Q: Which surface of the target does the binder cover?

A: The target is a Yippee domain-containing protein from Citrus. The binder covers a patch built mostly from its strands: Ser44, Val62, Ala63, Ser64, Met69, Tyr71, Trp83, Tyr85, Ile101 and Tyr103. Around this lie loop residues, including Asp41, Thr42, Trp43, Pro80, Leu94, Ile95, Asp105 and Lys106. It is a largely greasy, aromatic surface with charges at one edge. The structures and the effects of mutations are all computed by a structure prediction model, and no experiment has confirmed them.

Q: These are the sequences I start from.
Target: MAECSDFVNFDHTRQGIKFYMCCECKMHIALVGDNDMAHGDTWSINLETAVNLVKSIPEHYVASGRTKMAYMSCIYCRTPLGWQYVEVESPTNLIKEGRVILYLDKLMYWSGEQMEWCGENKRRNH
Starting binder: MRRPEEVTTLRELIEYAEEILRSEDPLEYANDLFEAIMRLLESGKEDPNRVAYYGFRALSEIVEGQ

This is the structural model for those sequences.
Amino acid sequence: MAECSDFVNFDHTRQGIKFYMCCECKMHIALVGDNDMAHGDTWSINLETAVNLVKSIPEHYVASGRTKMAYMSCIYCRTPLGWQYVEVESPTNLIKEGRVILYLDKLMYWSGEQMEWCGENKRRNH
Amino acid sequence: MRRPEEVTTLRELIEYAEEILRSEDPLEYANDLFEAIMRLLESGKEDPNRVAYYGFRALSEIVEGQ
């Protein structure tokens, strides 16, 4: 476990690159699209791909019919970050095998200039 | 305990999750909570990001054993 050399790192020096990181250990988790992460009071994000996550073992999956999800943790610090659809009975664009739901208040965000806590934007000035 | 199909709004989902978390054995209801989340997401009637946050956050609490 401690000898993992396969961690994915995003190049923060590339112009325009934005990404999420684990709030506890700053492990890189996912790229951000141009239209960024949150809409109003949203506290989660649905992503097509994410990196540096470990999913729970099958004994801990939740199921509804043939649809199943695994909880996901940071590969380095094991902080729970969200869930992944591991099997989906009737896929849609947003409910689809492989997609990951992450909690924004467990993520930091690299804006291209600075690092911010994703949860702070929702609580600031309230 | 109400049935998952009785949960039709975000408020009801939050209440359902709280009921489960206060029960004697929340893990017994993990799949029921997941079914309620999926029904709401598939209905398209509620903001999917809010449903996912409140629903899946509660599921995490259940499966982490706290």
How does the binder sit on that patch?

A: Two of its helices do the work. Helix 2 brings Asn31, Phe34 and Met38; helix 3 brings Asn49, Arg50, Tyr53, Phe56, Arg57, Leu59, Ser60, Val63 and Glu64. This is the first working design.

Q: Take the mutant Glu35Ile, Glu42Arg, Leu59Ala. On helix 2, Glu35 only grazes the target's Ser64 and Glu42 its Ile95. On helix 3, Leu59 packs against the target's Val62 and Trp83. Would this mutant bind less well than the working design?

A: Yes, much less well, by prediction, so the working design stays. None of the three new side chains keeps a steady contact, and the whole pose shifts. Binder Asn31 loses its hydrogen bond to the backbone of the target's Ala63. Alanine is probably too small to replace Leu59's greasy contact, though the three mutations are not separated.

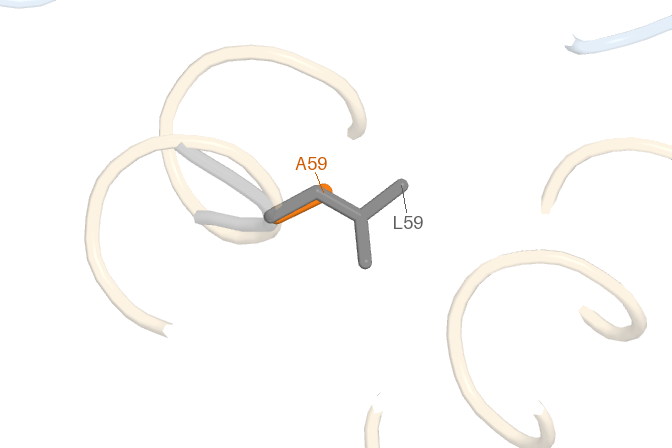
Close-up of Leu59Ala, with the old binder laid onto the new pose: old side chain gray, new one orange, and no target residue (blue) close enough to be drawn. Dashes in these pictures mark polar contacts in a single prediction; a bond that most other predictions lack is treated as absent in the text.

Q: Next, Arg11Asp, Ala52Leu, Glu64Leu. Arg11, on helix 1, has no steady target contact. On helix 3, Ala52 lightly touches the target's Ser44 and Ile101, and Glu64 packs on its Pro80. Gain, loss or neutral?

A: Loss, and a large one in the model; nothing is carried forward. Leu64 packs on the target's Tyr71 as well as Pro80, and Leu52 reaches Leu94. Yet Asn49's backbone hydrogen bond to the target's Ser44 disappears, as do contacts from Phe34 to Lys68 and Met38 to Tyr85. Leu52's extra bulk may disturb the fit, but the mutations came together.

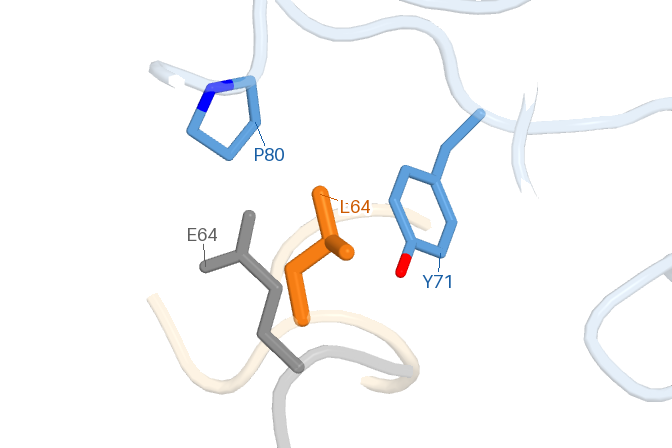
Close-up of Glu64Leu beside the target's Tyr71 and Pro80.

Q: What about Glu6Asp, Ala52Ser, Ser60Thr? Glu6 lies in a loop away from the target, Ala52 has its light touches on Ser44 and Ile101, and Ser60, on helix 3, hydrogen-bonds to the target's Trp83 and Tyr103. Is the mutant a tighter or a looser binder?

A: Neither; the predicted affinity about matches the working design, which remains in place. Thr60 keeps both hydrogen bonds and adds packing on the target's Pro80, while Ser52 touches what alanine touched. These are small changes in size and polarity, which plausibly explains the small effect.

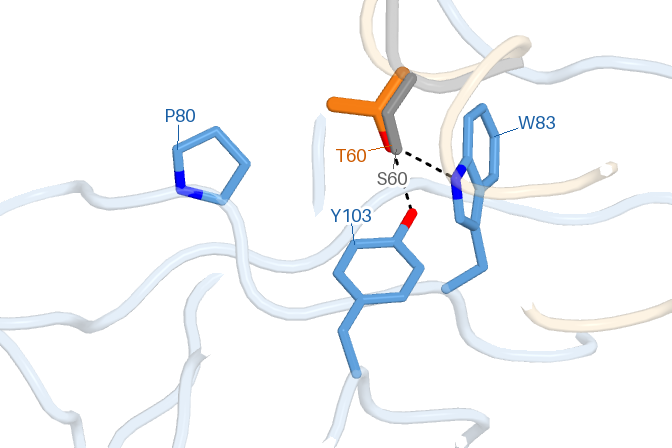
Close-up of Ser60Thr beside the target's Pro80, Trp83 and Tyr103.

Q: Now Leu41Lys, Ala52His, Tyr53Trp. Leu41, on helix 2, brushes the target's Tyr85 and Ile95. Ala52 is as before. Tyr53, on helix 3, packs on the target's Trp43, Ser44 and Tyr103 and hydrogen-bonds to Asp105. How does binding shift, if at all?

A: It shifts sharply downward, according to the model, and the mutant is dropped. Lys41 gains a hydrogen bond to the target's Tyr85, and His52 packs on Ile101. Trp53, however, keeps only Trp43, and Asn49's backbone bond to Ser44 is lost again. The missing tyrosine contacts, including the hydrogen bond to Asp105, are a likely part of the cost.

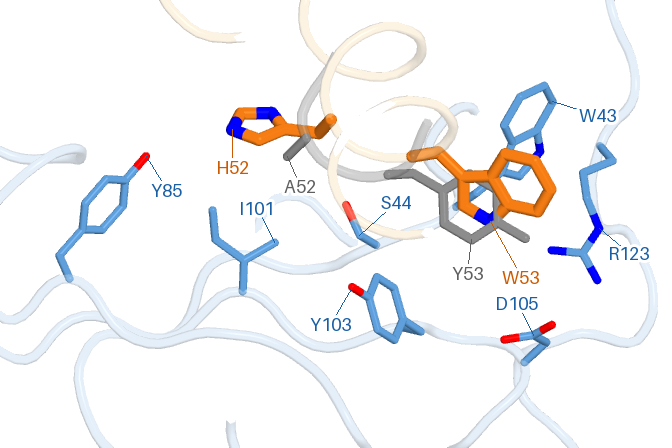
Close-up of Tyr53Trp and Ala52His near the target's Trp43, Ser44, Ile101, Tyr103 and Asp105.

Q: Consider Arg50Lys with Ala52Ser. Arg50, near the start of helix 3, forms a salt bridge with the target's Asp41; Ala52 still makes only light contacts. How does this mutant compare with the working design?

A: It is expected to bind comparably, so the working design does not change. Lys50 packs on the target's Trp43 and no longer shows the salt bridge, while Ser52 behaves like alanine. Lysine keeps the positive charge near Asp41, which may be why little is lost.

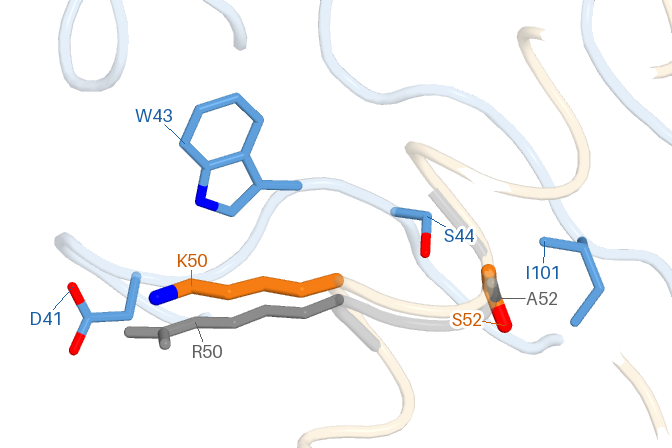
Close-up of Arg50Lys and Ala52Ser near the target's Asp41, Trp43, Ser44 and Ile101.

Q: Then Asn49Tyr with Ala52Val. Asn49, at the start of helix 3, packs on the target's Thr42, and its backbone hydrogen-bonds to Ser44. Ala52 has the same faint contacts. Would this mutant bind less well?

A: Yes, far less well in the prediction, and the working design stands. Tyr49 spreads over the target's Met37, Ala38, His39, Thr42 and Leu94, and Val52 packs on Ile101. But the backbone bond to Ser44 goes, and so does Tyr53's hydrogen bond to Asp105. The larger side chains probably push the helix out of its best fit, so more contact does not mean a better interface here.

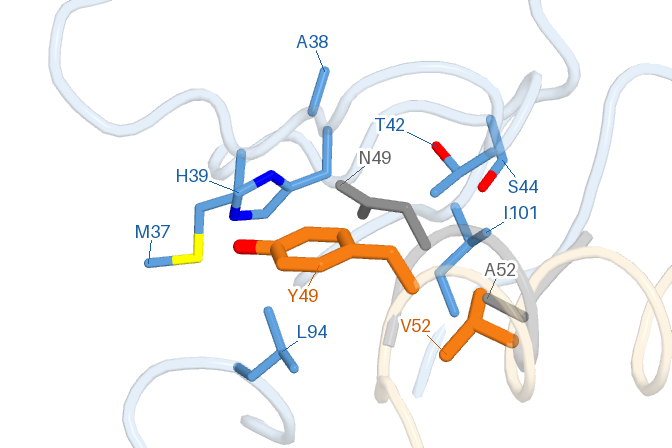
Close-up of Asn49Tyr and Ala52Val near the target's Met37, His39, Thr42, Ser44, Leu94 and Ile101.

Q: Try Tyr53Trp with Arg57Trp. Tyr53 holds Trp43, Ser44, Tyr103 and Asp105 as described. Arg57, one turn further along helix 3, packs on the target's Tyr103 and forms a salt bridge with Asp105, though it sits near the like-charged Lys106. Gain, loss or neutral?

A: A large loss, as modelled; both mutations are left behind. The model gives no arrangement it trusts, so there are no new contacts to read. Tryptophan at 57 has no charge to pair with Asp105, a likely handicap, but the two changes cannot be told apart.

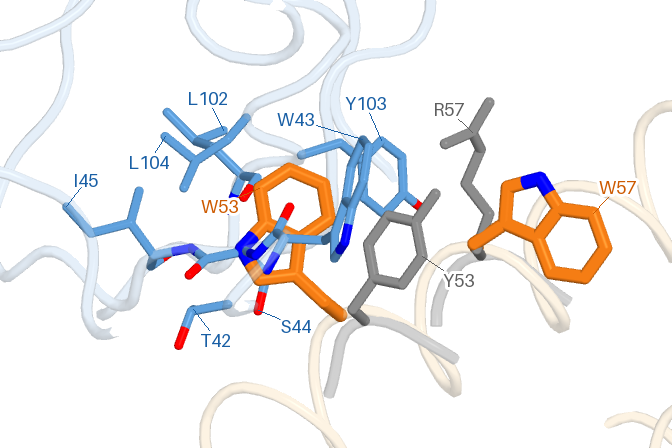
Close-up of Tyr53Trp and Arg57Trp, laid onto the earlier design's pose, near the target's Trp43, Ser44 and Tyr103.

Q: How about Phe34Glu, Arg57Leu, Leu59Gln? Phe34, in the middle of helix 2, packs on the target's Val62, Ala63, Ser64, Thr67, Lys68 and Met69. Arg57 has its salt bridge to Asp105, and Leu59 packs on Val62 and Trp83. Tighter or looser?

A: Much looser, the model predicts, and the working design is kept. Again the binder cannot be placed reliably. The mutant puts a charged and a polar side chain where greasy ones met Val62, and removes a positive charge near Asp105. Both are plausible reasons, with the shares unknown.

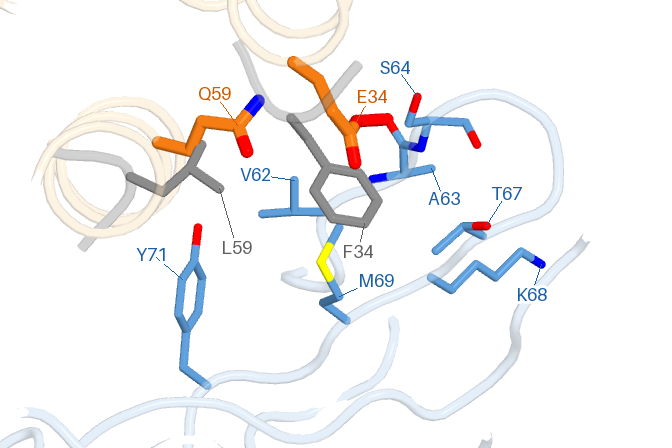
Close-up of Phe34Glu and Leu59Gln near the target's Val62, Ala63, Lys68, Met69 and Tyr71.

Q: Next, Glu42Ala, Phe56Ile, Val63Ile. Glu42 barely reaches the target's Ile95. Phe56, mid-helix 3, packs on Met69, Trp83 and Ile101, and its backbone hydrogen-bonds to Trp83 and Tyr103. Val63, near the end of that helix, packs on Tyr71 and Trp83. What happens to binding?

A: It is predicted to drop steeply, and nothing carries over. With no dependable pose, the new contacts are unknown. All three changes look modest on paper, and the data do not show which one does the harm.

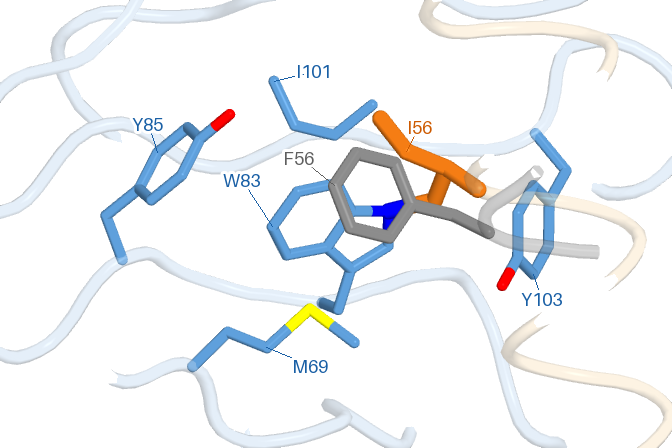
Close-up of Phe56Ile near the target's Met69, Trp83, Tyr85, Ile101 and Tyr103.

Q: And Asn49Gln, Phe56Trp, Glu64Ala? Asn49 has Thr42 and its backbone bond to Ser44, Phe56 the contacts just described, and Glu64 its packing on Pro80. How does the mutant compare?

A: Far worse than the working design, in the model's estimate, so that design continues. The complex is not resolved with any confidence here either. The contacts therefore offer no explanation, and the blame cannot be divided among the three.

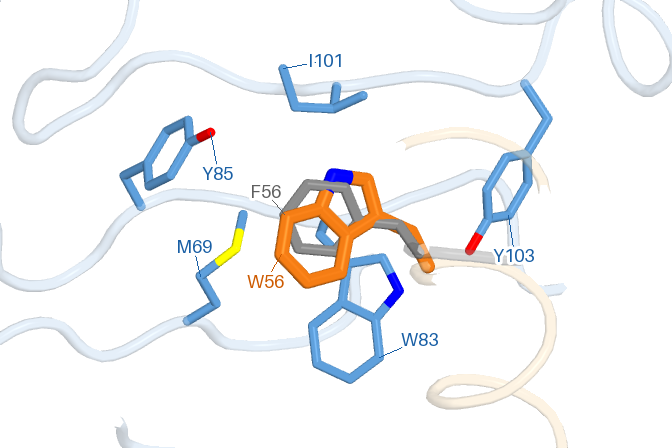
Close-up of Phe56Trp near the target's Met69, Trp83, Tyr85, Ile101 and Tyr103.

Q: Now Glu35Thr, Ala52Arg, Ser60Asp. Glu35 grazes the target's Ser64, Ala52 touches Ser44 and Ile101, and Ser60 hydrogen-bonds to Trp83 and Tyr103. Does it bind less well?

A: Yes, much less well, if the prediction holds, and the working design is untouched. No trustworthy pose emerges. A long, charged arginine replacing a small alanine beside Ile101 is a reasonable suspect, but only a suspect.

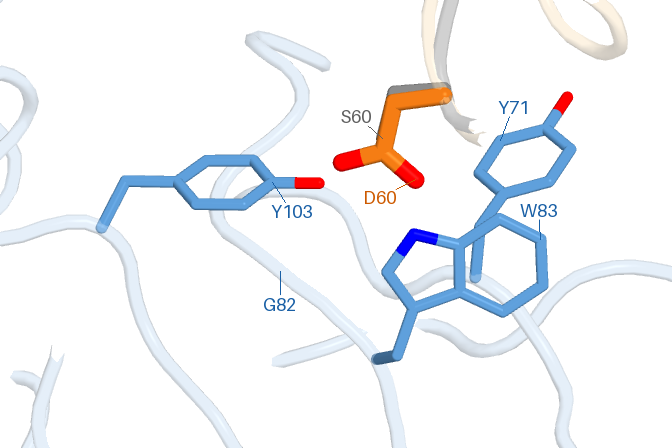
Close-up of Ser60Asp, laid onto the earlier design's pose, near the target's Tyr71, Trp83 and Tyr103.

Q: Take Glu42Asp, Arg50Phe, Glu64Asp. Glu42 barely meets Ile95, Arg50 has its salt bridge to the target's Asp41, and Glu64 packs on Pro80. Gain, loss or neutral?

A: Loss, again a large one by prediction; the mutant is set aside. Phe50 packs on the target's Trp43, and Asp64 packs on and hydrogen-bonds to Tyr71. Asp42 touches nothing steadily. Phe50 leaves Asp41 without a positive partner, which probably hurts, though the other two mutations may contribute.

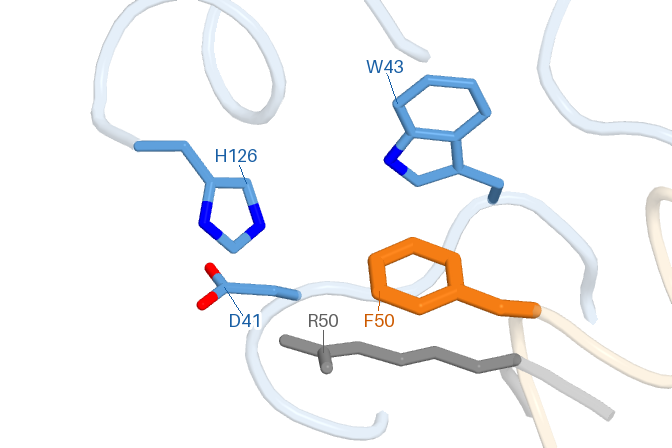
Close-up of Arg50Phe near the target's Asp41, Trp43 and His126.

Q: What of Arg50Met, Tyr53Arg, Glu64Phe? Arg50 pairs with Asp41, Tyr53 holds Trp43, Ser44, Tyr103 and Asp105, and Glu64 rests on Pro80. Tighter or looser?

A: Looser in the prediction, plainly though not drastically, and the working design stays put. Met50 makes no steady contact, and Arg53 keeps only Trp43. Phe64 packs on both Tyr71 and Pro80, which does not make up the difference. The lost salt bridge and tyrosine contacts are the likeliest reasons.

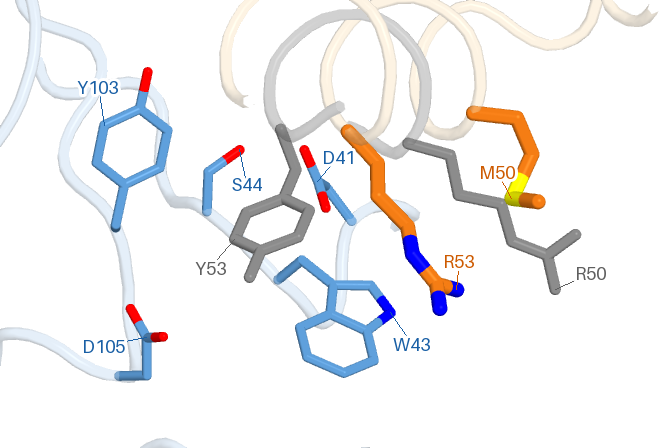
Close-up of Tyr53Arg and Arg50Met near the target's Asp41, Trp43, Ser44, Tyr103 and Asp105.

Q: Then Met38Ile, Ala52Ser, Ser60Glu. Met38, on helix 2, packs on the target's Tyr85 and Ile95. Ala52 makes its light touches, and Ser60 hydrogen-bonds to Trp83 and Tyr103. How does binding shift?

A: It shifts upward in the model, clearly, so all three mutations join the working design. Ile38 keeps Tyr85 and Ile95, and Ser52 changes little. Glu60 packs on the target's Pro80, Trp83 and Tyr103 and keeps the hydrogen bond to Tyr103. Its longer side chain probably reaches more of the surface, but the gain belongs to the set.

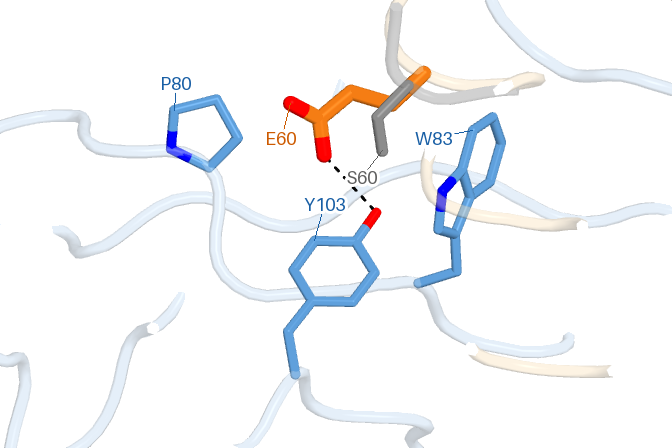
Close-up of Ser60Glu beside the target's Pro80, Trp83 and Tyr103.

Q: On that new working design, consider Phe56Asn with Glu64Leu. Phe56 has packed on Met69, Trp83 and Ile101, with backbone bonds to Trp83 and Tyr103. Glu64 now packs on the target's Tyr71. How does the mutant compare?

A: It is predicted to bind better, again clearly, and both mutations are carried forward. Asn56 keeps the two backbone hydrogen bonds and the packing on Trp83. Leu64 covers Tyr71 and Pro80, and binder Phe34 now also meets Tyr85. Greasy leucine suits Tyr71 and Pro80 better than a charge would, a likely help, although the pair is not separated.

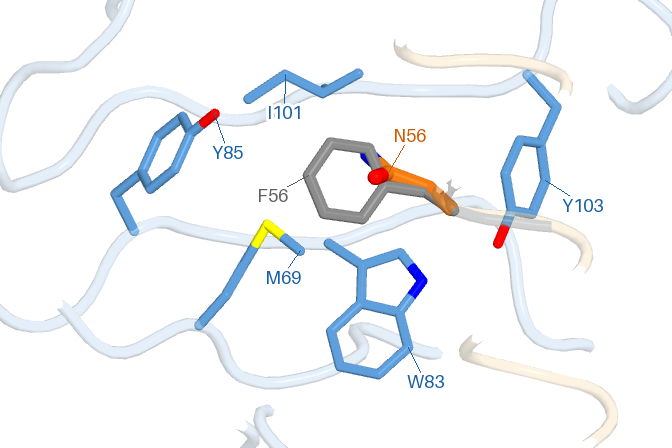
Close-up of Phe56Asn near the target's Met69, Trp83, Tyr85, Ile101 and Tyr103.

Q: From there, Ser52Ala with Asn56Ser. Ser52 grazes Ser44 and Ile101; Asn56 packs on Trp83 and has its backbone bonds to Trp83 and Tyr103. Would this bind less well?

A: Yes, far less well, the model suggests, so Ser52 and Asn56 remain. Ser56 still bonds to Trp83 and Tyr103 and adds a backbone bond to Tyr71, while Ala52 keeps its light touches. Phe34 loses Tyr85 and Leu59 loses Trp83, but this mixed picture does not account for so large a drop.

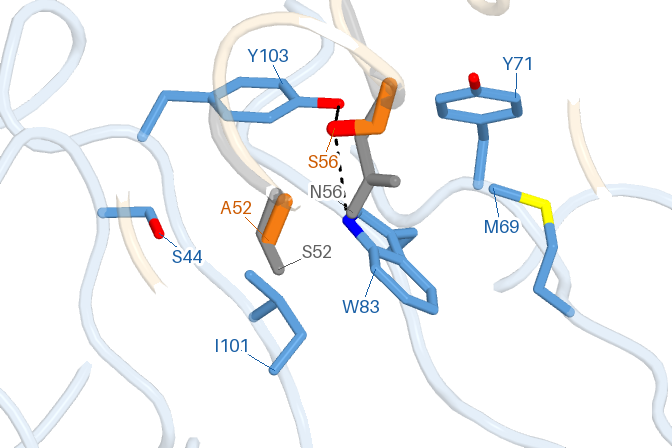
Close-up of Asn56Ser and Ser52Ala near the target's Ser44, Tyr71, Trp83, Ile101 and Tyr103.

Q: And Arg50Gly with Glu60Asn? Arg50 bridges to the target's Asp41, and Glu60 packs on Pro80, Trp83 and Tyr103, with a hydrogen bond to Tyr103. Gain, loss or neutral?

A: A large loss, by prediction, and the working design keeps both residues. Gly50 has no side chain to reach Asp41, and the shorter Asn60 barely meets the surface Glu60 covered. Both probably matter, in unknown proportion.

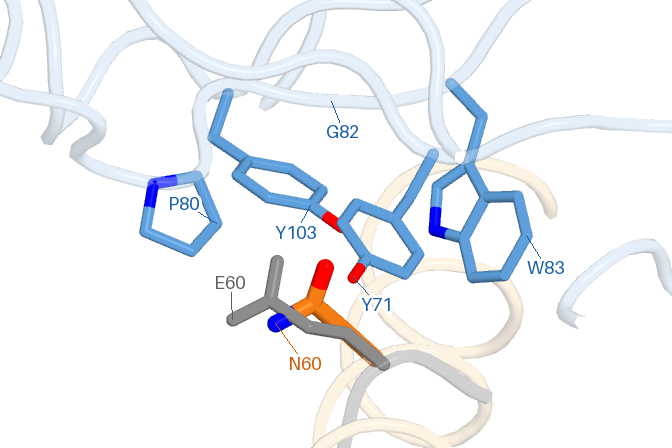
Close-up of Glu60Asn near the target's Tyr71, Pro80, Trp83 and Tyr103.

Q: Which design comes out best overall?

A: The one carrying Met38Ile, Ala52Ser, Phe56Asn, Ser60Glu and Glu64Leu, predicted to bind far better than the starting binder, with a confidently modelled interface.
Final binder: MRRPEEVTTLRELIEYAEEILRSEDPLEYANDLFEAIIRLLESGKEDPNRVSYYGNRALEEIVLGQ

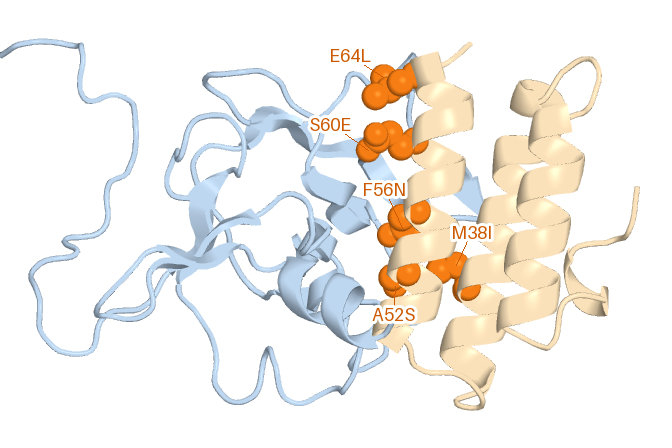
The whole final complex, target pale blue and binder pale orange, with the side chains that differ from the start as orange spheres.

Q: So what does this target want from a binder?

A: The predictions favor greasy side chains facing the strands: Phe34 over Val62 to Met69, Leu59 on Val62 and Trp83, and isoleucine at 38 on Tyr85 and Ile95. At the charged edge they favor a positive residue at 50 near Asp41, where lysine does about as well as arginine, and Arg57 beside Asp105. Tyr53 looks worth keeping, since mutants with tryptophan or arginine there all fare worse. Position 49 seems to prefer asparagine.

Position 52 appears to want something small: serine is tolerated, while every mutant with a bulkier residue there loses. Glutamate at 60 looks better than a shorter side chain, and leucine at 64 works in the final design, though it also appeared in an early losing mutant. Asparagine at 56 is favored, for reasons the contacts leave open.

What to avoid is charge on the greasy patch, bulk at 49 or 52, and loss of the positive charge at 50. Most of these mutations were tested in groups, so each lesson is a lead to test alone, not a settled rule.